# Minibinder edits against a Xanthomonadales DUF2384 domain-containing protein

Target sequence: MTILAEPAVLRFLGVKGAPRARQRQPVPAPVITFGAVRALKERLQLDDSAASRLAGMPPRTYQRRKAADAELSAAEADATLRSARIVQQAIGVFGDQTRAVAWLKRASPLLGGVPLEMVSSDAGAKAVADELTRIHMGDYA

Starting binder, the first reference: MSRLDKLMEEVFEIAEKKGVSEEKLDEIDEKIMAYIDKIDALYNMPEGMDIDEFYEEVEKKKNEYVDKLEKELEELLQ

Predicted complex (target, then binder):
Amino acid sequence: MTILAEPAVLRFLGVKGAPRARQRQPVPAPVITFGAVRALKERLQLDDSAASRLAGMPPRTYQRRKAADAELSAAEADATLRSARIVQQAIGVFGDQTRAVAWLKRASPLLGGVPLEMVSSDAGAKAVADELTRIHMGDYA
Amino acid sequence: MSRLDKLMEEVFEIAEKKGVSEEKLDEIDEKIMAYIDKIDALYNMPEGMDIDEFYEEVEKKKNEYVDKLEKELEELLQ
């Protein structure tokens, strides 16, 4: 299965072989390893349970992938890239990573949950992305 | 490192050293995921609740779930 990712997302995760071009269009992702999950965890200041959820890894799988610095499955890579895309959107909306992370980690009355916990599903990811779009439009309206 | 992170890492290290069956490893996995689901559900904020009170309640209940998980994992490894 070919997974597409924006170059900025690949660079955010420290993926080796990520394009350095300024294009924003998705490209076929290189091989994604546990290093991408580690980068996500570190940049978002997550515990392992949150990182495993964002990467779509049951606990045992997470520990095994971590210990071996293993290649992710297609599903795990897709989940990790999707989570990183939402984080990049938030950084763009709030103007810096610290503010974006703070927003993602706090319960939102409007969303009815913690945005970062919601991005692990397609429906939750769409809800978070839509809310980020509303915040962005409010800044210019 | 959170208590939950420590439990996740240590339980599988102990289980592997003991050579437990694949079925036991599956039980451990399922137990941890069930408690993560319970903890995640705590963040469904009720209408009208003060956000500071909400987080205090979440923290208390999260600690209770982690206590229960720890006990249950110890029992699985006995």

Every structure and binding outcome here was computed, not measured.

1. The first candidate carried p.Ser2Ile + p.Phe12Tyr + p.Leu25Gln. Binder Ser2 had grazed target Asp47, Phe12 had rested on target Pro59 and Arg60, and Leu25 on Arg60. Predicted affinity decreased sharply. No reliable pose emerged; more polar side chains may have suited the Pro59–Arg60 patch poorly, but no edit was isolated.

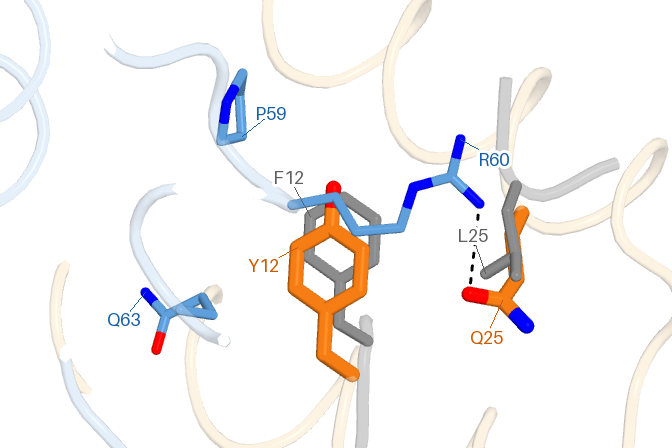
Binder edits p.Phe12Tyr + p.Leu25Gln near target Pro59, Arg60 and Gln63, with old side chains gray, new ones orange and target residues blue. Throughout, dashed lines are the polar contacts of just the one model drawn; the description keeps to bonds found in a majority of the models.

2. The edits p.Asp5Arg + p.Glu22Asp changed an aspartate lying against target Asp47 and Asp48, hydrogen-bonded to the latter's backbone, and a glutamate salt-bridged to target Arg60. The candidate was predicted to bind far worse. It could not be placed confidently. Losing the hydrogen bond or shortening the reach toward Arg60 may have outweighed any relief of charge repulsion.

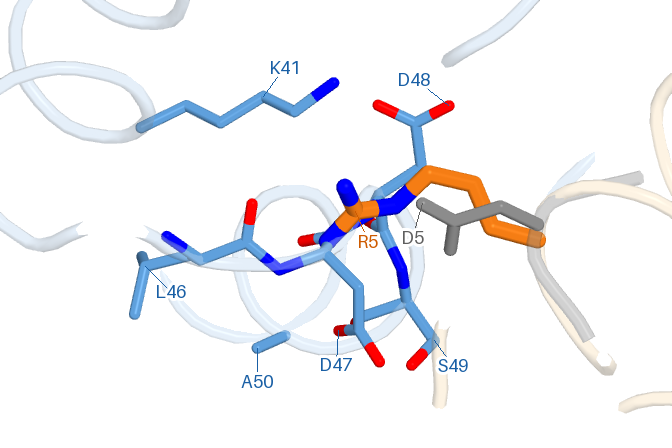
The edit p.Asp5Arg, laid onto the reference pose, near target Lys41, Asp47 and Asp48.

3. In p.Asp40Phe, the binder gave up an aspartate that paired with target Arg53 but sat near the like-charged target Glu117. Predicted affinity increased, and this candidate became the reference. Phe40 packed against target Ala50, Arg53 and Glu117. Added nonpolar contact and reduced repulsion probably more than repaid the lost salt bridge.

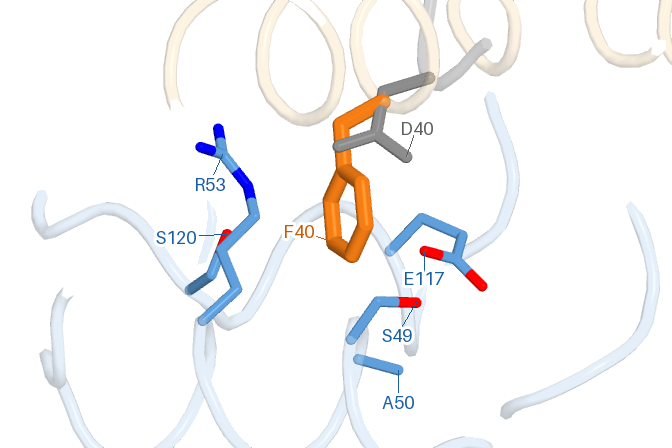
The edit p.Asp40Phe beside target Ala50, Arg53 and Glu117.

4. The edit p.Asp29Trp replaced a residue that touched target Arg60 and hydrogen-bonded to its backbone. Binding was predicted to be much worse, with no dependable pose. Tryptophan cannot accept a hydrogen bond as aspartate does, and may also have been too bulky here.

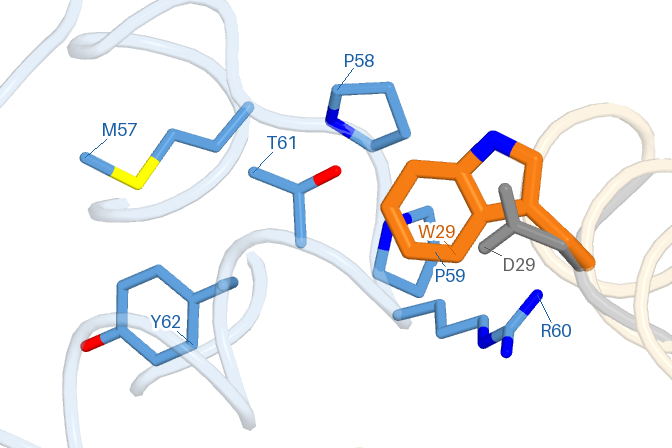
The edit p.Asp29Trp, laid onto the reference pose, near target Pro58, Pro59 and Arg60.

5. With p.Lys62Thr, the binder's third helix lost a lysine that only brushed target Asp47. Predicted affinity was essentially unchanged, and the reference stayed. Thr62 made no consistent target contact, suggesting that this position contributed little.

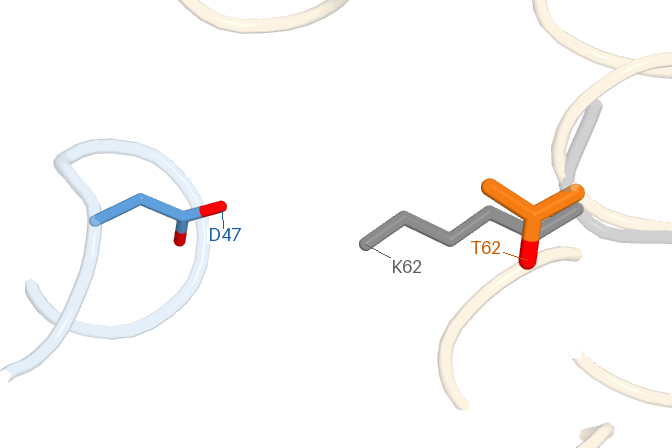
The edit p.Lys62Thr near target Asp47.

6. The pair p.Leu25Phe + p.Phe54Trp enlarged side chains that lay against target Arg60 and Ala107, respectively. This candidate was predicted to bind better and became the reference. Phe25 stayed on Arg60, while Trp54 met target Lys105 and Arg106. The pose shifted, giving binder Asp5, Glu9 and Glu16 salt bridges to target Lys41, Lys66 and Arg60, respectively, while some contacts with target Ser49, Pro58 and Glu117 lapsed. Broad aromatic faces suit long cationic side chains, which may explain the gain, although neither edit was tested alone.

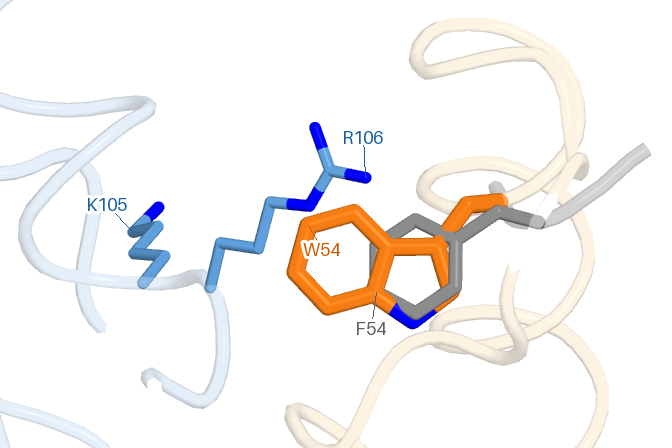
The edit p.Phe54Trp beside target Lys105 and Arg106, with the old binder laid onto the new pose.

7. This candidate combined p.Ile32Phe + p.Met33Ile + p.Tyr43Gly. Binder Ile32 and Met33 had touched target Pro59; Tyr43 had touched target Lys105 and Val114 and shared a backbone-to-backbone hydrogen bond with target Ala107. Predicted affinity increased, and all three edits entered the reference. Phe32 and Ile33 remained on Pro59, and Gly43 kept the backbone bond. Binder Leu4 and Tyr35 gained contacts with target Asp47, and binder Met8 with target Tyr62, while binder Lys62 lost a salt bridge to Asp47. Together, the edits may have let the helices settle more snugly.

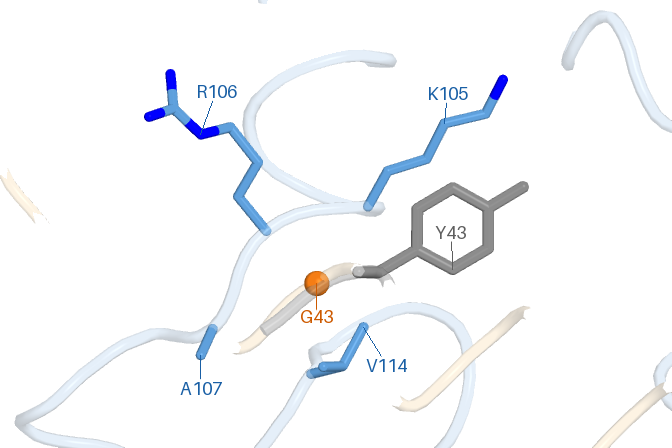
The edit p.Tyr43Gly near target Lys105, Ala107 and Val114.

8. The edits p.Ile33Lys + p.Ile36Val + p.Phe40Tyr altered the binder's second helix. Ile33 had contacted target Pro59, Ile36 target Ser49 and Arg53, and Phe40 target Arg53, Leu116 and Glu117. A large decrease in predicted affinity followed. Lys33 and Tyr40 added hydrogen bonds to target Arg53 and Ala50, and Val36 kept the same partners, but Tyr40 left Leu116, and binder Leu4 and Tyr35 lost target Asp47. The new polar bonds apparently did not compensate for poorer packing.

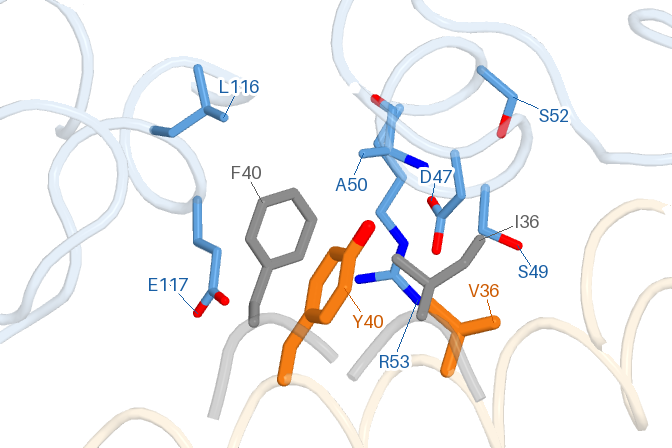
The edits p.Ile36Val + p.Phe40Tyr near target Ser49, Ala50, Arg53 and Leu116.

9. The loop edit p.Met49Pro changed a residue whose backbone hydrogen-bonded to target Arg106. The candidate was predicted to bind worse. Pro49 had no lasting target contact, and binder Tyr35 lost target Asp47 and Ser49, although new salt bridges formed elsewhere. Proline's rigid backbone may have bent the loop away from its bonding geometry.

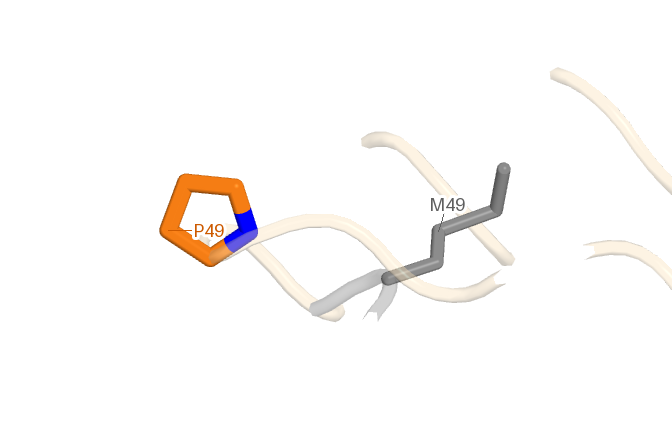
The edit p.Met49Pro, with the old binder laid onto the new pose and no target residue close enough to draw.

10. Next came p.Phe32Tyr + p.Met49Leu + p.Ile51Met. Binder Phe32 had rested on target Pro59, Met49 had bonded through its backbone to target Arg106, and Ile51 had touched target Ala102 and Arg106. Predicted affinity decreased steeply. Without a trustworthy pose, contacts could not explain the loss.

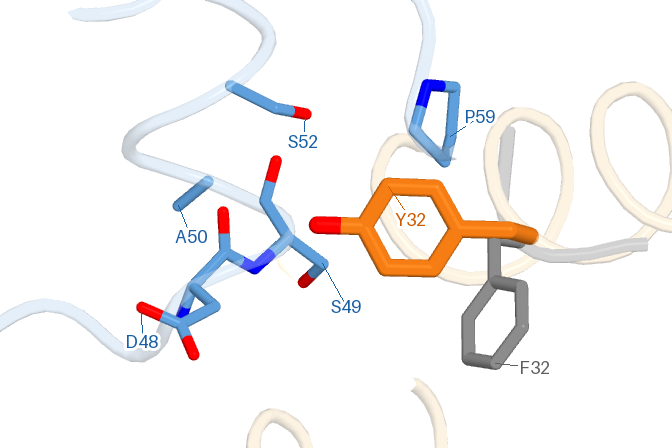
The edit p.Phe32Tyr, laid onto the reference pose, near target Ser49, Ser52 and Pro59.

11. In p.Ile36Tyr + p.Glu47Tyr, tyrosines replaced an isoleucine lying against target Ser49 and Arg53 and a loop glutamate skimming target Pro109. Binding was predicted to be worse. Tyr36 kept only Ser49, Tyr47 found no steady partner, and binder Tyr35 lost target Asp47 and Ser49. A ring at position 36 may have fitted poorly and displaced its neighbour, though that edit was not isolated.

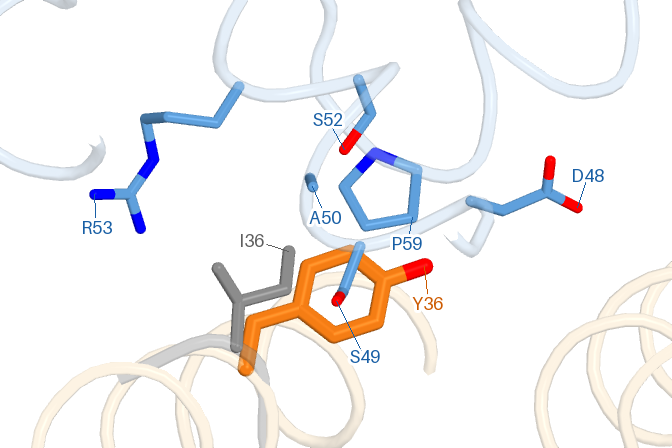
The edit p.Ile36Tyr near target Ser49, Ser52 and Arg53.

12. The edits p.Asp5Lys + p.Glu9Ser + p.Glu16His removed three acids from the binder's first helix. Asp5 and Glu16 had formed salt bridges with target Lys41 and Arg60, while Glu9 had lightly touched target Gln63 and Lys66. The candidate was predicted to bind far worse. Its placement was uncertain, but lost charge complementarity with these basic residues was a plausible cause.

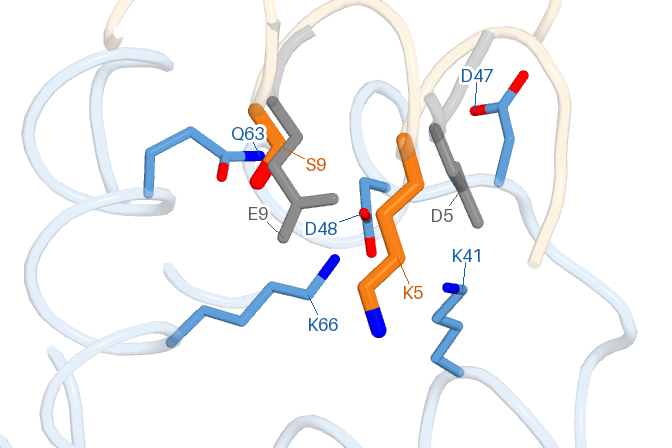
The edits p.Asp5Lys + p.Glu9Ser, laid onto the reference pose, near target Lys41, Asp48 and Lys66.

13. The edit p.Gly43Gln added a side chain where the binder's backbone bonded to that of target Ala107. Predicted affinity decreased greatly. Gln43 leaned on target Val114 and Glu117, the backbone bond disappeared, and the pose shifted, separating binder Asp5 from target Lys41. Because the larger tyrosine had preserved that bond, glutamine's particular interactions seemed a likelier cause than size alone.

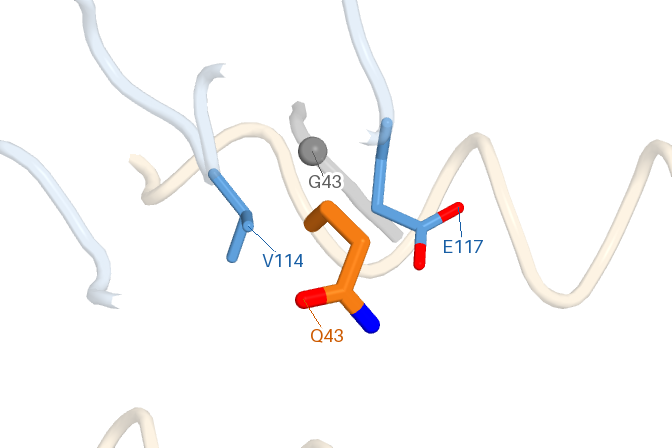
The edit p.Gly43Gln beside target Val114 and Glu117, with the old binder laid onto the new pose.

14. With p.Glu9Arg, the charge was reversed at a position in only glancing contact with target Gln63 and Lys66. Much worse binding was predicted. Arg9 just reached Gln63, while binder Phe12 lost that residue and binder Leu4 and Tyr35 lost target Asp47. Repulsion from Lys66 may have unsettled the helix, since charges act without close packing.

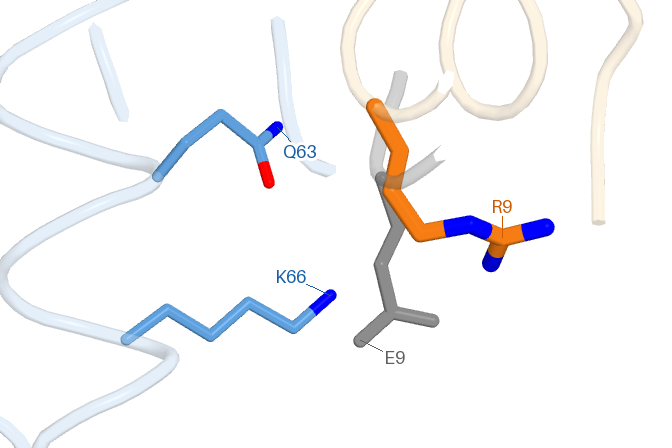
The edit p.Glu9Arg near target Gln63 and Lys66.

15. The pair p.Glu22Ala + p.Phe25Arg changed two partners of target Arg60, one salt-bridged to it and the other packed against it. Predicted affinity decreased sharply, and no convincing pose was found. Removing an acid while adding a positive charge probably made this surface inhospitable to Arg60.

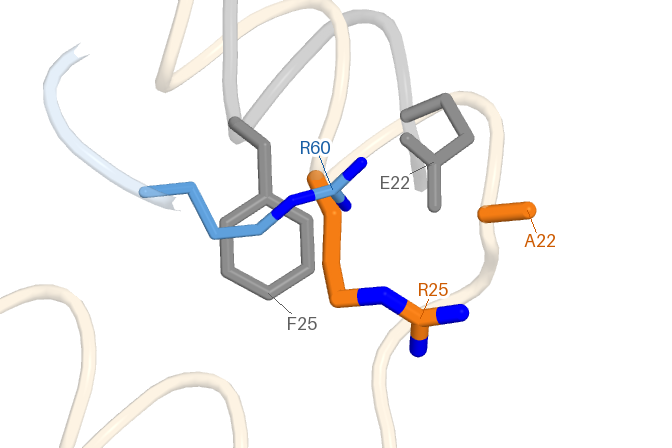
The edits p.Glu22Ala + p.Phe25Arg near target Arg60.

16. This candidate carried p.Phe12Leu + p.Asp29Tyr + p.Phe40Tyr. Binder Phe12 had covered target Pro59, Arg60 and Gln63; Asp29 had touched Pro59 and bonded to the Arg60 backbone; Phe40 had contacted target Arg53, Leu116 and Glu117. It was predicted to bind far worse, with no reliable pose. An aromatic ring at position 29 echoed candidate 4, although the other edits could have contributed.

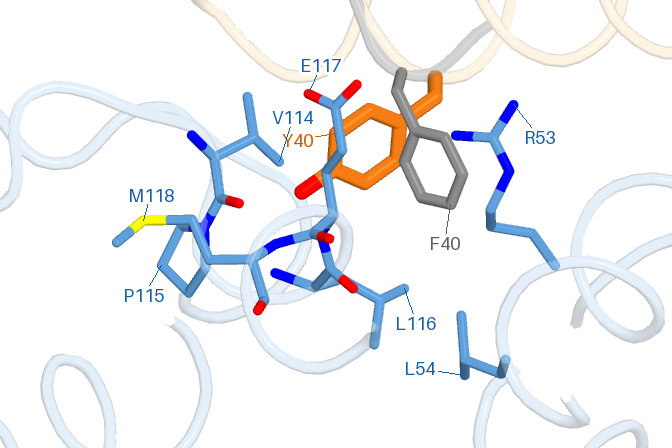
The edit p.Phe40Tyr, laid onto the reference pose, near target Arg53, Leu116 and Glu117.

17. The edits p.Leu4Ile + p.Phe12Asn + p.Asp29Trp changed a leucine resting on target Asp47 and Ser49, along with two partners of target Pro59 and Arg60. Predicted affinity decreased greatly. The complex could not be modelled confidently. Trp29 had been damaging alone and may have sufficed, with the loss of the Phe12 ring a possible further cost.

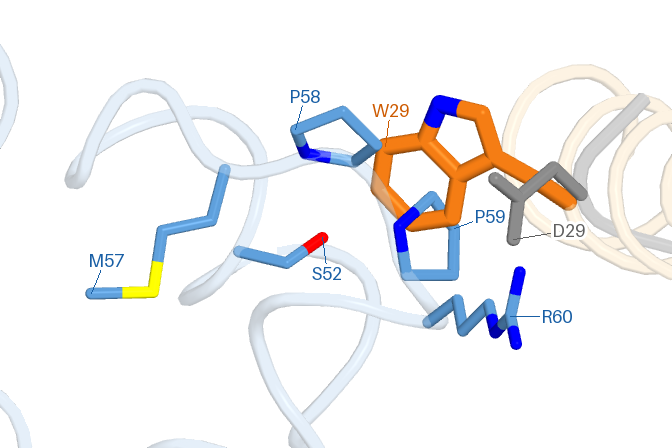
The edit p.Asp29Trp, laid onto the reference pose, near target Met57, Pro59 and Arg60.

The best design was candidate 7, carrying p.Leu25Phe + p.Ile32Phe + p.Met33Ile + p.Asp40Phe + p.Tyr43Gly + p.Phe54Trp. It had a confidently modelled interface and was predicted to bind far better than the starting binder.

Final sequence: MSRLDKLMEEVFEIAEKKGVSEEKFDEIDEKFIAYIDKIFALGNMPEGMDIDEWYEEVEKKKNEYVDKLEKELEELLQ

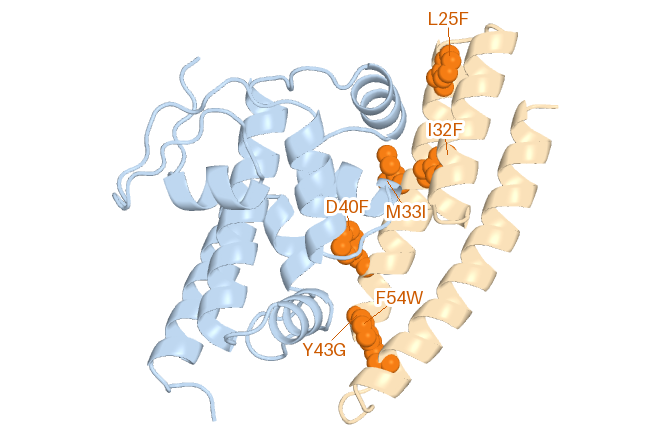
The final complex, with the target pale blue, the binder pale orange and side chains differing from the start as orange spheres.

The predictions favored nonpolar binder residues around target Pro59 (Met8, Phe12, Phe32 and Ile33), with target Arg60 met by the binder's Phe25 ring, the acids Glu16 and Glu22, and a small hydrogen-bond acceptor, Asp29. Near target Arg53, they favored binder Ile36 and Phe40, the latter being the only gain traced to a single edit. Along target Lys105 to Ala107, the preferred binder offered packing from Ile51 and Trp54 and backbone bonds from Gly43 and Met49. It also kept the acids Asp5 and Glu9 facing target lysines, and Leu4 and Tyr35 against target Asp47.

Single edits argued against tryptophan at binder position 29, arginine at 9, glutamine at 43 and proline at 49. Combined edits argued, less certainly, against positive charge at 5, 25 or 33, tyrosine at 32, 36 or 40, and replacing Phe12 or Glu22.